The target is a bacterial ABM domain-containing protein.

Target sequence: MAFVVAATWKAKEGEEKRVEETIRIMTPLSRAEEGNLFYQAQVSPEDPRTFFLYEQYVDEAGYEAHKATSYFQENVFDYIIEYLEERSVKTYTTIDV

Starting minibinder sequence: SEEEEQEQLDALKEEGYQLLAEIGRVQRHSPTANSPENQARFIKLMRALRDAETPEELKVIRAQMKALLAELQALAEAEARQ

Modelled complex:
Amino acid sequence: MAFVVAATWKAKEGEEKRVEETIRIMTPLSRAEEGNLFYQAQVSPEDPRTFFLYEQYVDEAGYEAHKATSYFQENVFDYIIEYLEERSVKTYTTIDV
Amino acid sequence: SEEEEQEQLDALKEEGYQLLAEIGRVQRHSPTANSPENQARFIKLMRALRDAETPEELKVIRAQMKALLAELQALAEAEARQ
Repeated sequence: MAFVVAATWKAKEGEEKRVEETIRIMTPLSRAEEGNLFYQAQVSPEDPRTFFLYEQYVDEAGYEAHKATSYFQENVFDYIIEYLEERSVKTYTTIDV
Repeated sequence: SEEEEQEQLDALKEEGYQLLAEIGRVQRHSPTANSPENQARFIKLMRALRDAETPEELKVIRAQMKALLAELQALAEAEARQ
């Protein structure tokens, strides 16, 4: 079973490039985490301000470790949030079939 | 040309993102490489990469990232031999 995180980031108007660059920094760092199983961001073809981040971790502790990293704090908490119109995070566990 | 400069900018940024990931991997597996001091050095370079706007800035940052990576790798290697 994997712990799944589905996050939506909607950039403020004019901040789309800033959000994309932040994702480009976060992606290789997140993928290198011991507890990370998958990390992929997408941009909506219907709305270039809407980004979807799909993440999988070995367990919930792996996700908590991700949020505790210095680069998560710096890039998300202390930076990108001010440039987002909306941010949501939903969590799931896989149905392993 | 302006197109060539933009392509160089993009390539240098991408190289920077991959260097950050390499540094992070070393730090995850070595407590000495992941000291609070070295975490602060990592974050400073990450901010610089994020904020850089020219190839010249990015080349300086790349050199600094490569130097940090080499230093942390040496610390991790010495630790592993103990």

All structures and binding outcomes described here were predicted by computation, and none was measured in an experiment.

The first mutant combined Phe42Tyr and Arg50Ala in the binder's second helix, and its predicted affinity was far lower than that of the starting design. Phe42 had rested against target Leu29 and Tyr71, while Arg50 had lain across target Ile25 and Tyr79 and formed a salt bridge with Glu74. The mutant could not be placed reliably on the target. Either the added hydroxyl or the missing arginine could have been responsible, and neither substitution was kept.

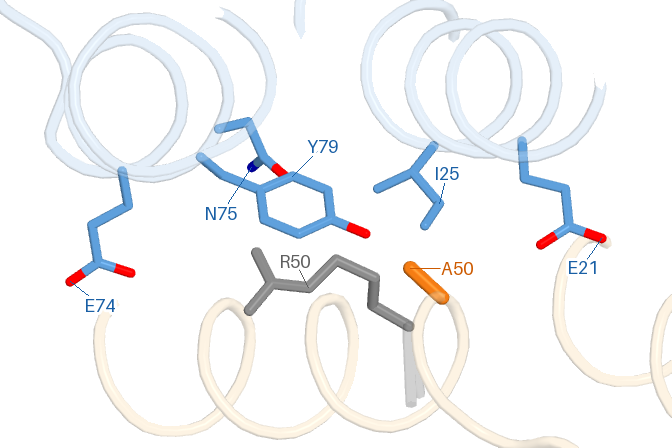
Arg50Ala near target Glu21, Ile25, Glu74, Asn75 and Tyr79, with the old side chain gray, the new one orange and target residues blue. These views use one predicted model apiece and draw its polar contacts as dashes; only those that persist from model to model count as bonds in the text.

Met46Tyr, also in the second helix, was predicted to weaken binding severely. The methionine had fitted among target Ile25, Tyr71, Glu74 and Asn75, and with tyrosine no dependable complex emerged. A broad, rigid ring was probably more than this space could accommodate.

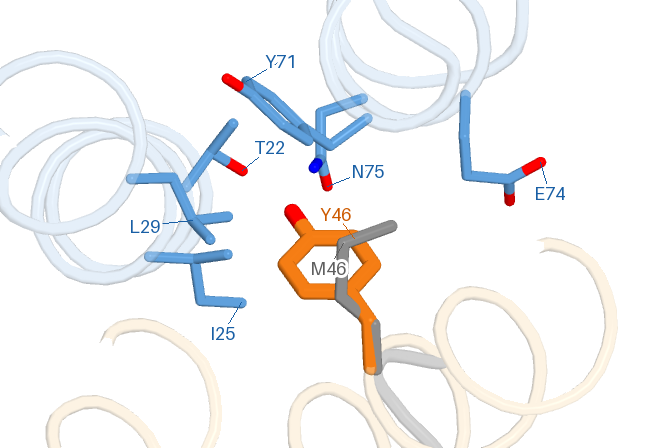
Met46Tyr overlaid on the earlier pose, among target Ile25, Tyr71, Glu74 and Asn75.

With Arg50Ala alone, predicted binding was greatly reduced, and the binder's position became uncertain. Alanine has neither the charge to pair with target Glu74 nor the length to cover Ile25 and Tyr79. This substitution was therefore enough to account for the first mutant's loss, leaving the effect of Phe42Tyr unknown.

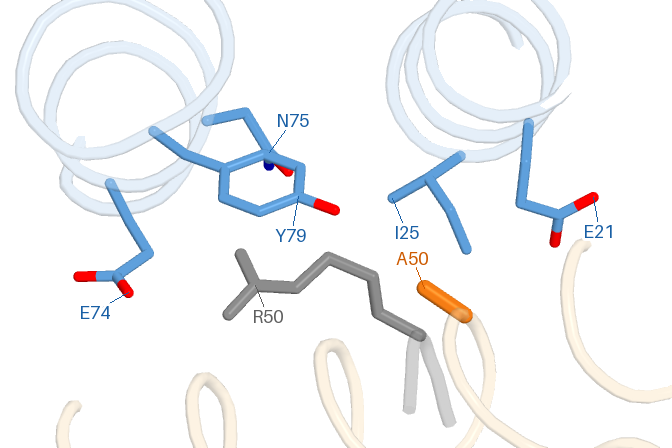
Arg50Ala beside target Ile25, Glu74 and Tyr79.

Leu20His and Arg25Leu, made together in the first helix, gave a much lower predicted affinity. Leu20 had grazed target Ile25 and Leu29, and Arg25 had leaned on target Ala32. The mutant had no trustworthy bound arrangement. A polar histidine may have been ill suited to its aliphatic neighbours, but its effect could not be separated from that of replacing the arginine.

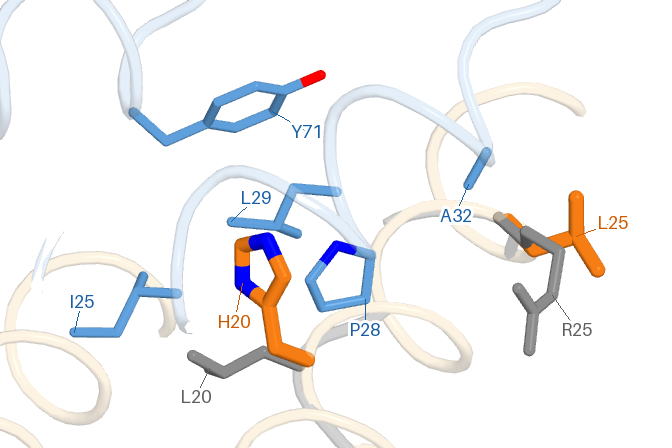
Leu20His and Arg25Leu overlaid on the earlier pose, near target Ile25, Leu29 and Ala32.

The next mutant carried Glu14Arg and Ile43Ala and was predicted to weaken binding. In the first helix, Glu14 had only brushed target Arg24, and its replacement found no lasting partner. In the second, Ile43 had covered target Ser70, Tyr71 and Glu74, whereas alanine scarcely reached Glu74. Binder Leu49 gained a contact with target Ile25. The lost isoleucine packing is a plausible cause, although reversing a charge near target Arg24 may also have mattered.

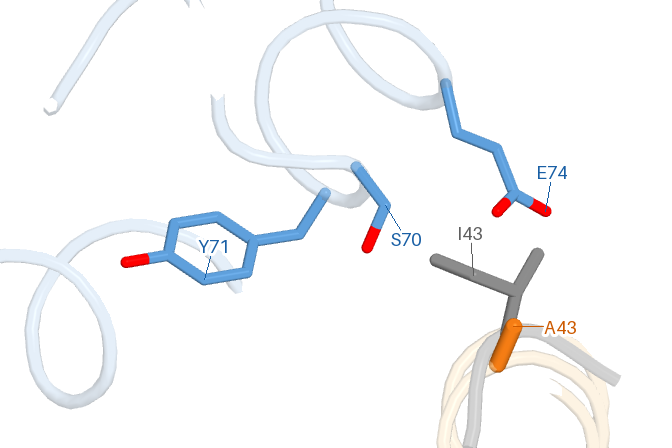
Ile43Ala facing target Ser70, Tyr71 and Glu74.

Gln18Met left predicted binding essentially unchanged. This first-helix glutamine had made only a glancing contact with target Pro28, and methionine made no consistent one, so there was apparently little to lose at this edge of the interface. The starting sequence remained the best design so far.

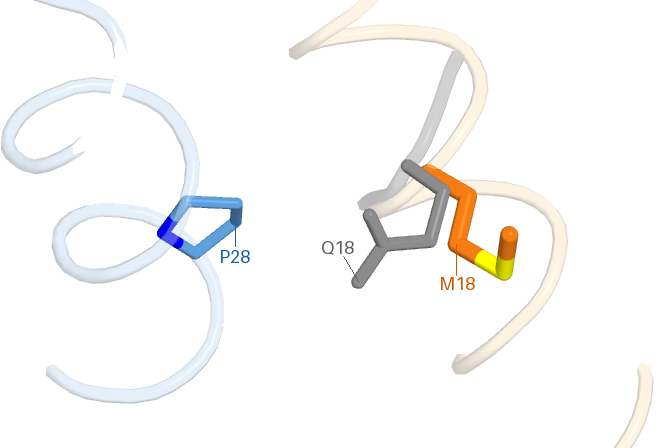
Gln18Met near target Pro28.

For Arg50Lys, predicted affinity was far lower. Lysine preserved the positive charge, yet no reliable complex was obtained. Charge alone thus seemed insufficient: arginine's longer reach and flat guanidinium group, which donates hydrogen bonds in several directions, may be needed to engage target Glu74 while lying against Ile25 and Tyr79.

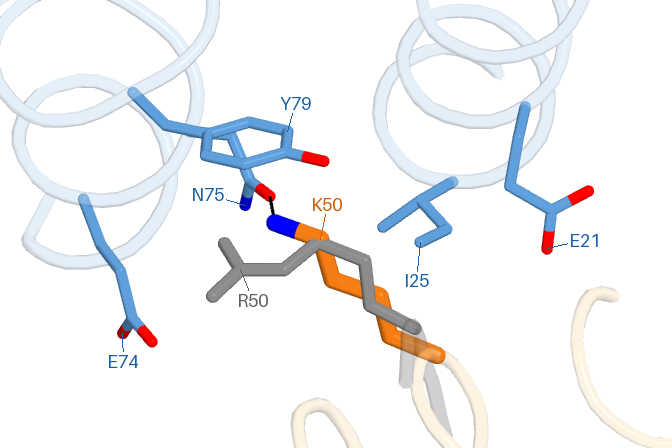
Arg50Lys with target Ile25, Glu74, Asn75 and Tyr79.

Arg50Leu was predicted to weaken binding sharply, and it left the binding mode unresolved. Leucine could in principle offer hydrophobic surface to target Ile25 and Tyr79, but it is shorter than arginine and cannot form the salt bridge to Glu74. Taken with alanine and lysine, it suggested that the position needed reach, packing and polar bonding together.

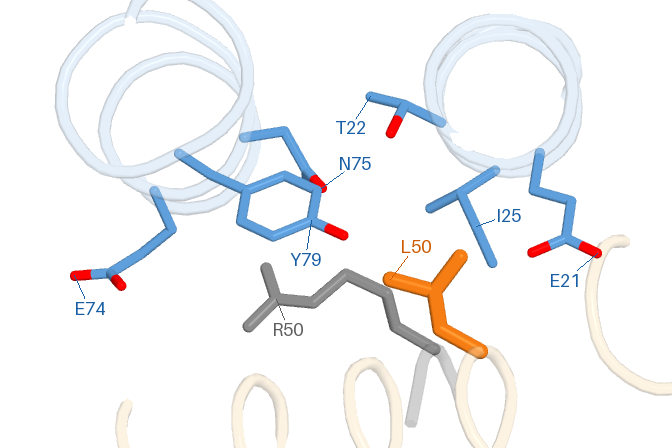
Arg50Leu among target Ile25, Glu74, Asn75 and Tyr79.

With Met46Leu, predicted affinity was higher. Leucine retained methionine's contacts with target Ile25 and Tyr71 and gave up those with Glu74 and Asn75, so added contact did not explain the gain. A compact side chain that favors helices and has less flexibility to lose on binding may have suited this hydrophobic patch, consistent with the poor showing of tyrosine. This mutant became the best design so far.

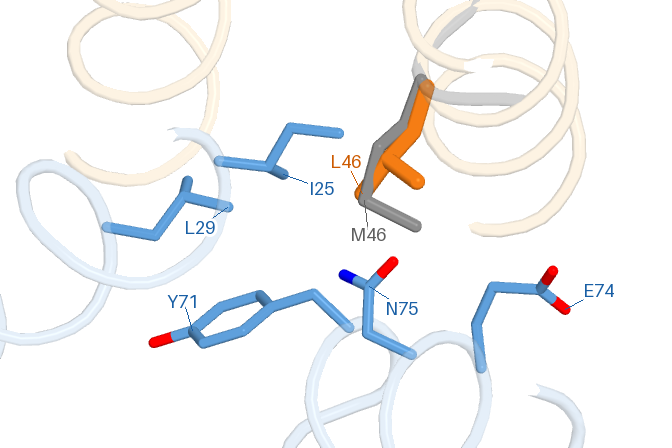
Met46Leu among target Ile25, Leu29, Tyr71, Glu74 and Asn75.

On that background, Arg25Val greatly reduced predicted binding and was not retained. The first-helix arginine had lain against target Ala32, and the valine mutant could not be positioned with any certainty. Lost contact or valine's modest helix propensity might have been costly in this sequence, but the contacts did not establish a cause.

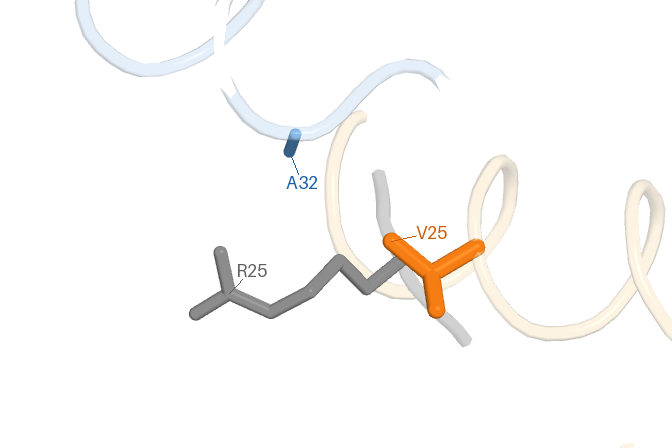
Arg25Val beside target Ala32.

Glu7Arg made no appreciable difference to predicted affinity and was not carried forward. Neither side chain had a persistent target contact from this early part of the first helix, which probably explains why even a charge reversal was tolerated.

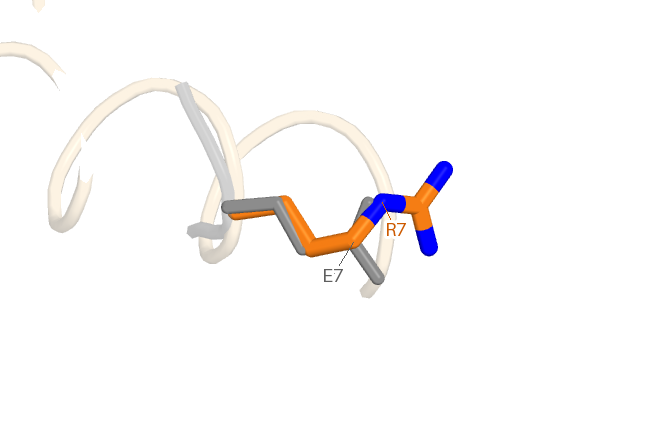
Glu7Arg, with no target residue close enough to be drawn.

Predicted binding was much reduced by Ile43Asn. Isoleucine had sat against target Ser70 and Glu74; asparagine stayed against Glu74 and formed a hydrogen bond to Ser70, while binder Leu46 picked up target Asn75. However, binder Arg50 lost both its salt bridge to target Glu74 and the hydrogen bond it had been making to Asn75. The new polar bond appeared to come at the expense of more valuable ones two helical turns away.

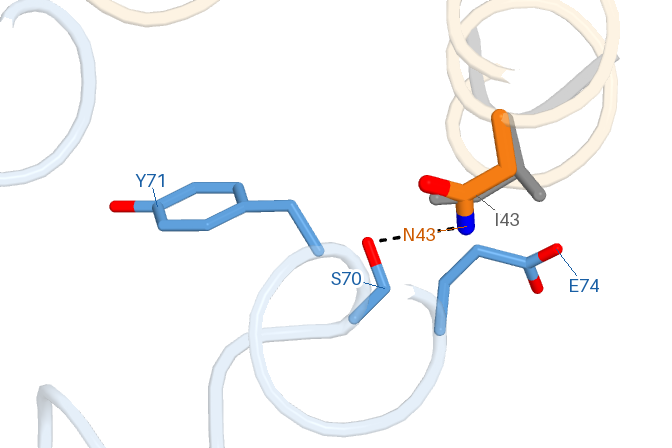
Ile43Asn facing target Ser70, Tyr71 and Glu74.

Ala21Asp together with Ile43Thr gave a far lower predicted affinity, with no well-defined complex. In the first helix, Ala21 had nestled against target Pro28 and Leu29, a nonpolar surface where a carboxylate would be costly to bury. Threonine kept isoleucine's branching but offered less hydrocarbon to target Ser70 and Glu74. Either substitution, or both, could have caused the loss.

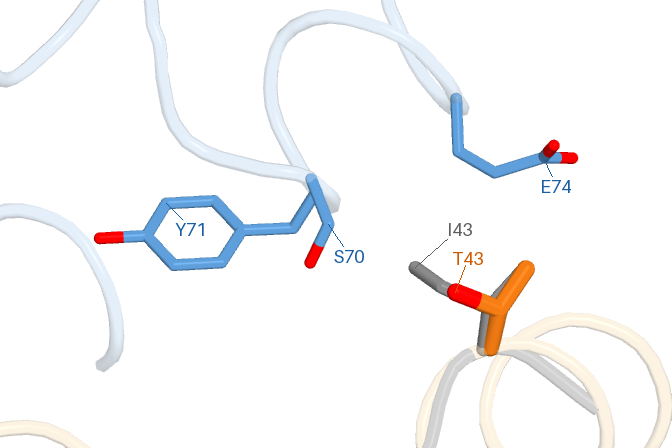
Ile43Thr overlaid on the earlier pose, near target Ser70, Tyr71 and Glu74.

Gly24Ala was predicted to strengthen binding. The first-helix glycine had made no stable contact, whereas the new methyl group reached target Tyr71. Elsewhere, binder His29 gained a hydrogen bond to target Glu34 and binder Leu46 met target Asn75, though binder Phe42 lost contact with target Leu29. Alanine probably filled a small gap and may also have steadied the helix. It joined Leu46 in the best design so far.

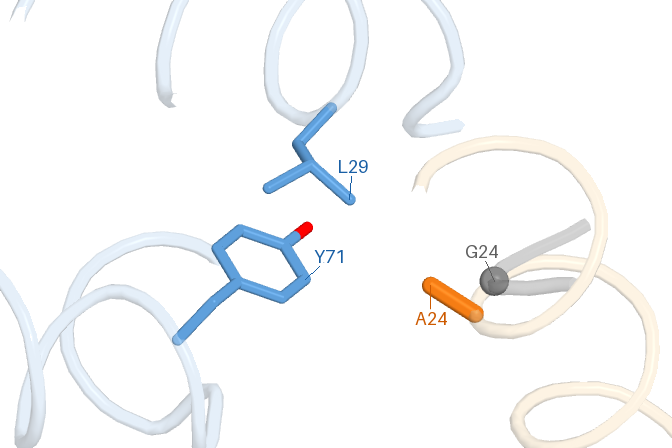
Gly24Ala near target Leu29 and Tyr71.

When Leu9Ile and Arg25Val were introduced together, predicted binding was improved. Binder position 9, in the first helix, had no regular target contact with either side chain. Arg25 by now only skimmed target Glu34, and valine lightly touched target Ala32, so the contacts did not account for the gain. Since Arg25Val had been strongly unfavorable earlier, its effect seemed to depend on context, perhaps on Ala24 or the accompanying Ile9. Both substitutions were carried forward, though neither could be credited alone.

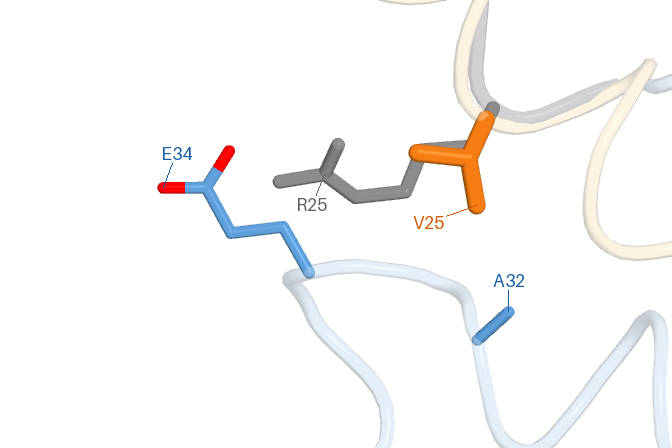
Arg25Val with target Ala32 and Glu34.

Predicted affinity stayed about level with Gln8Leu. Neither glutamine nor leucine engaged the target from this first-helix position, so the added hydrophobic surface had no evident partner. The best design so far kept its glutamine.

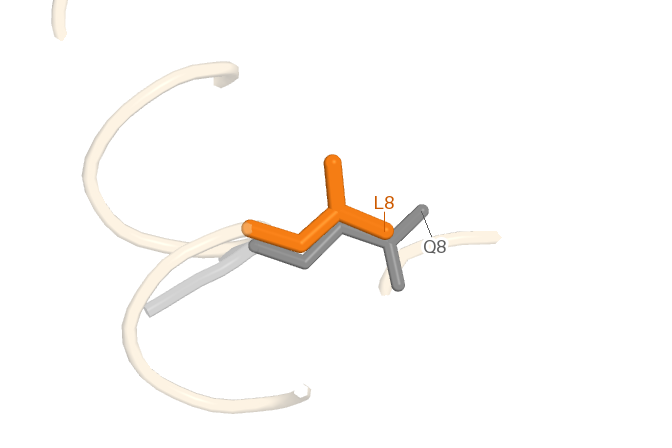
Gln8Leu, with no target residue near enough to appear.

The pairing of Leu20Phe and Arg28Leu was predicted to weaken binding markedly. Phenylalanine settled against target Leu29, which Leu20 had merely grazed, while binder Ala21 lost its own contact with that residue. Further along the first helix, Arg28 had donated a hydrogen bond to the backbone of target Ala32 and rested on Glu33; leucine lay against Glu34 instead, and its side chain could make no such bond. Loss of this anchor and crowding by the ring were both plausible causes, and neither was tested separately.

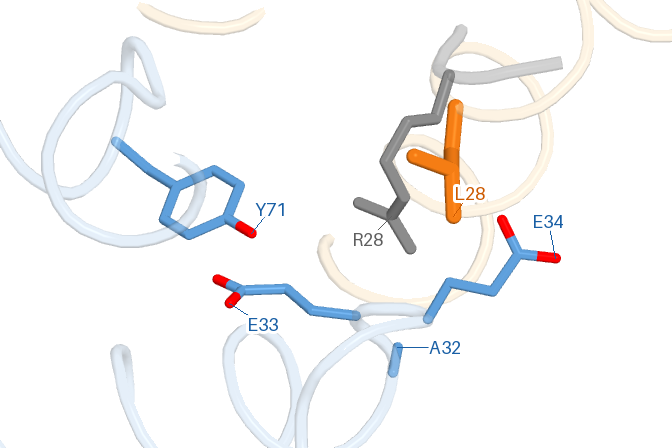
Arg28Leu near target Ala32, Glu33 and Glu34.

Ala21Tyr led to a much lower predicted affinity. Alanine had fitted against target Pro28 and Leu29, whereas tyrosine contacted Pro28 and Ala32. Binder Arg28 shifted its packing from target Glu33 to Ala32 and Glu34, binder Phe42 regained target Leu29, and binder Leu46 lost target Asn75. Changes across both helices suggested that the large ring had disturbed a close fit.

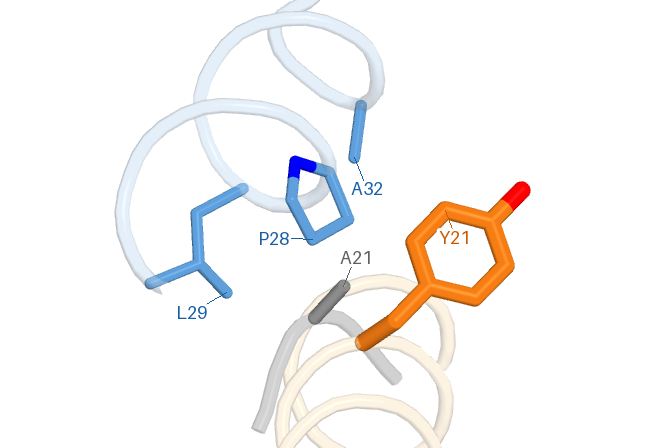
Ala21Tyr beside target Pro28, Leu29 and Ala32.

With Arg47Phe, predicted binding was heavily reduced, and no convincing placement on the target remained. This second-helix arginine had lain along target Glu74 and formed a salt bridge with it. An uncharged ring cannot replace that pairing, which suggested that binder Arg50 alone was not a sufficient partner for the glutamate.

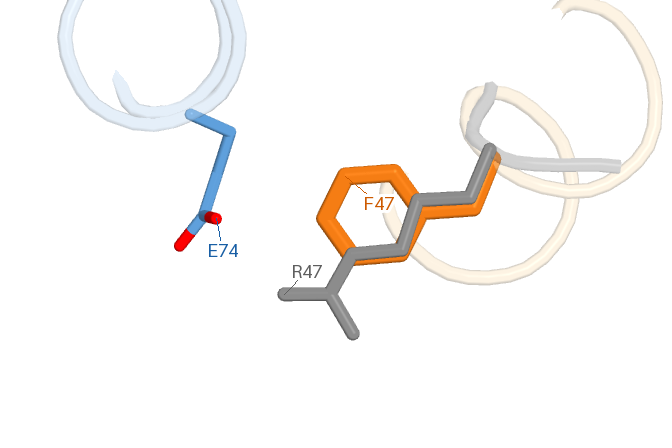
Arg47Phe next to target Glu74.

The best design overall carried Leu9Ile, Gly24Ala, Arg25Val and Met46Leu. Its predicted affinity was far higher than that of the starting design, and its interface was modelled with confidence.

Final sequence: SEEEEQEQIDALKEEGYQLLAEIAVVQRHSPTANSPENQARFIKLLRALRDAETPEELKVIRAQMKALLAELQALAEAEARQ

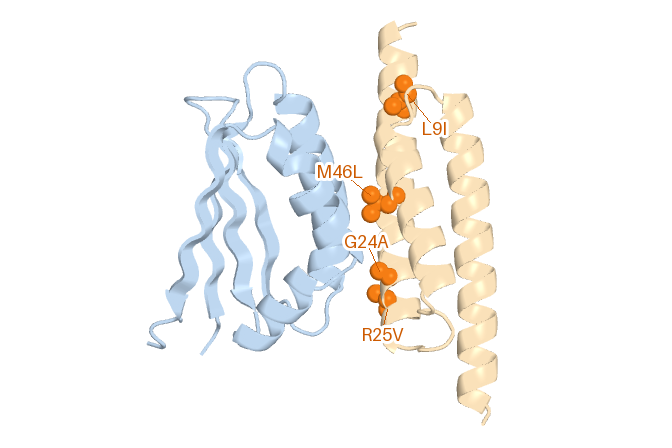
The final complex, with the target pale blue, the binder pale orange and side chains that differ from the start as orange spheres.

The predictions favored a binder that covered the target's hydrophobic Ile25, Pro28, Leu29 and Tyr71 and placed polar anchors around them. In the second helix, this meant Arg47 and Arg50, both paired with target Glu74, with Arg50 also bonding to target Asn75 and lying across Ile25 and Tyr79. Binder position 46 did best with leucine against target Ile25, and position 43 with isoleucine against target Ser70 and Glu74. Binder Phe42 met target Tyr71 but was never varied alone.

In the first helix, the predictions favored alanine at position 21, against target Pro28 and Leu29, and alanine over glycine at 24. The best design also kept Arg28, bonded to the backbone of target Ala32, and the unvaried Lys13 and Tyr17, which engaged target Glu21. Single substitutions at binder positions 7, 8 and 18 made little predicted difference, and valine at 25 was acceptable only in the company of Ala24 and Ile9. The predictions argued against bulky rings at binder positions 21 and 46, against small or polar side chains at 43, and against giving up either Arg47 or Arg50, the latter even for lysine.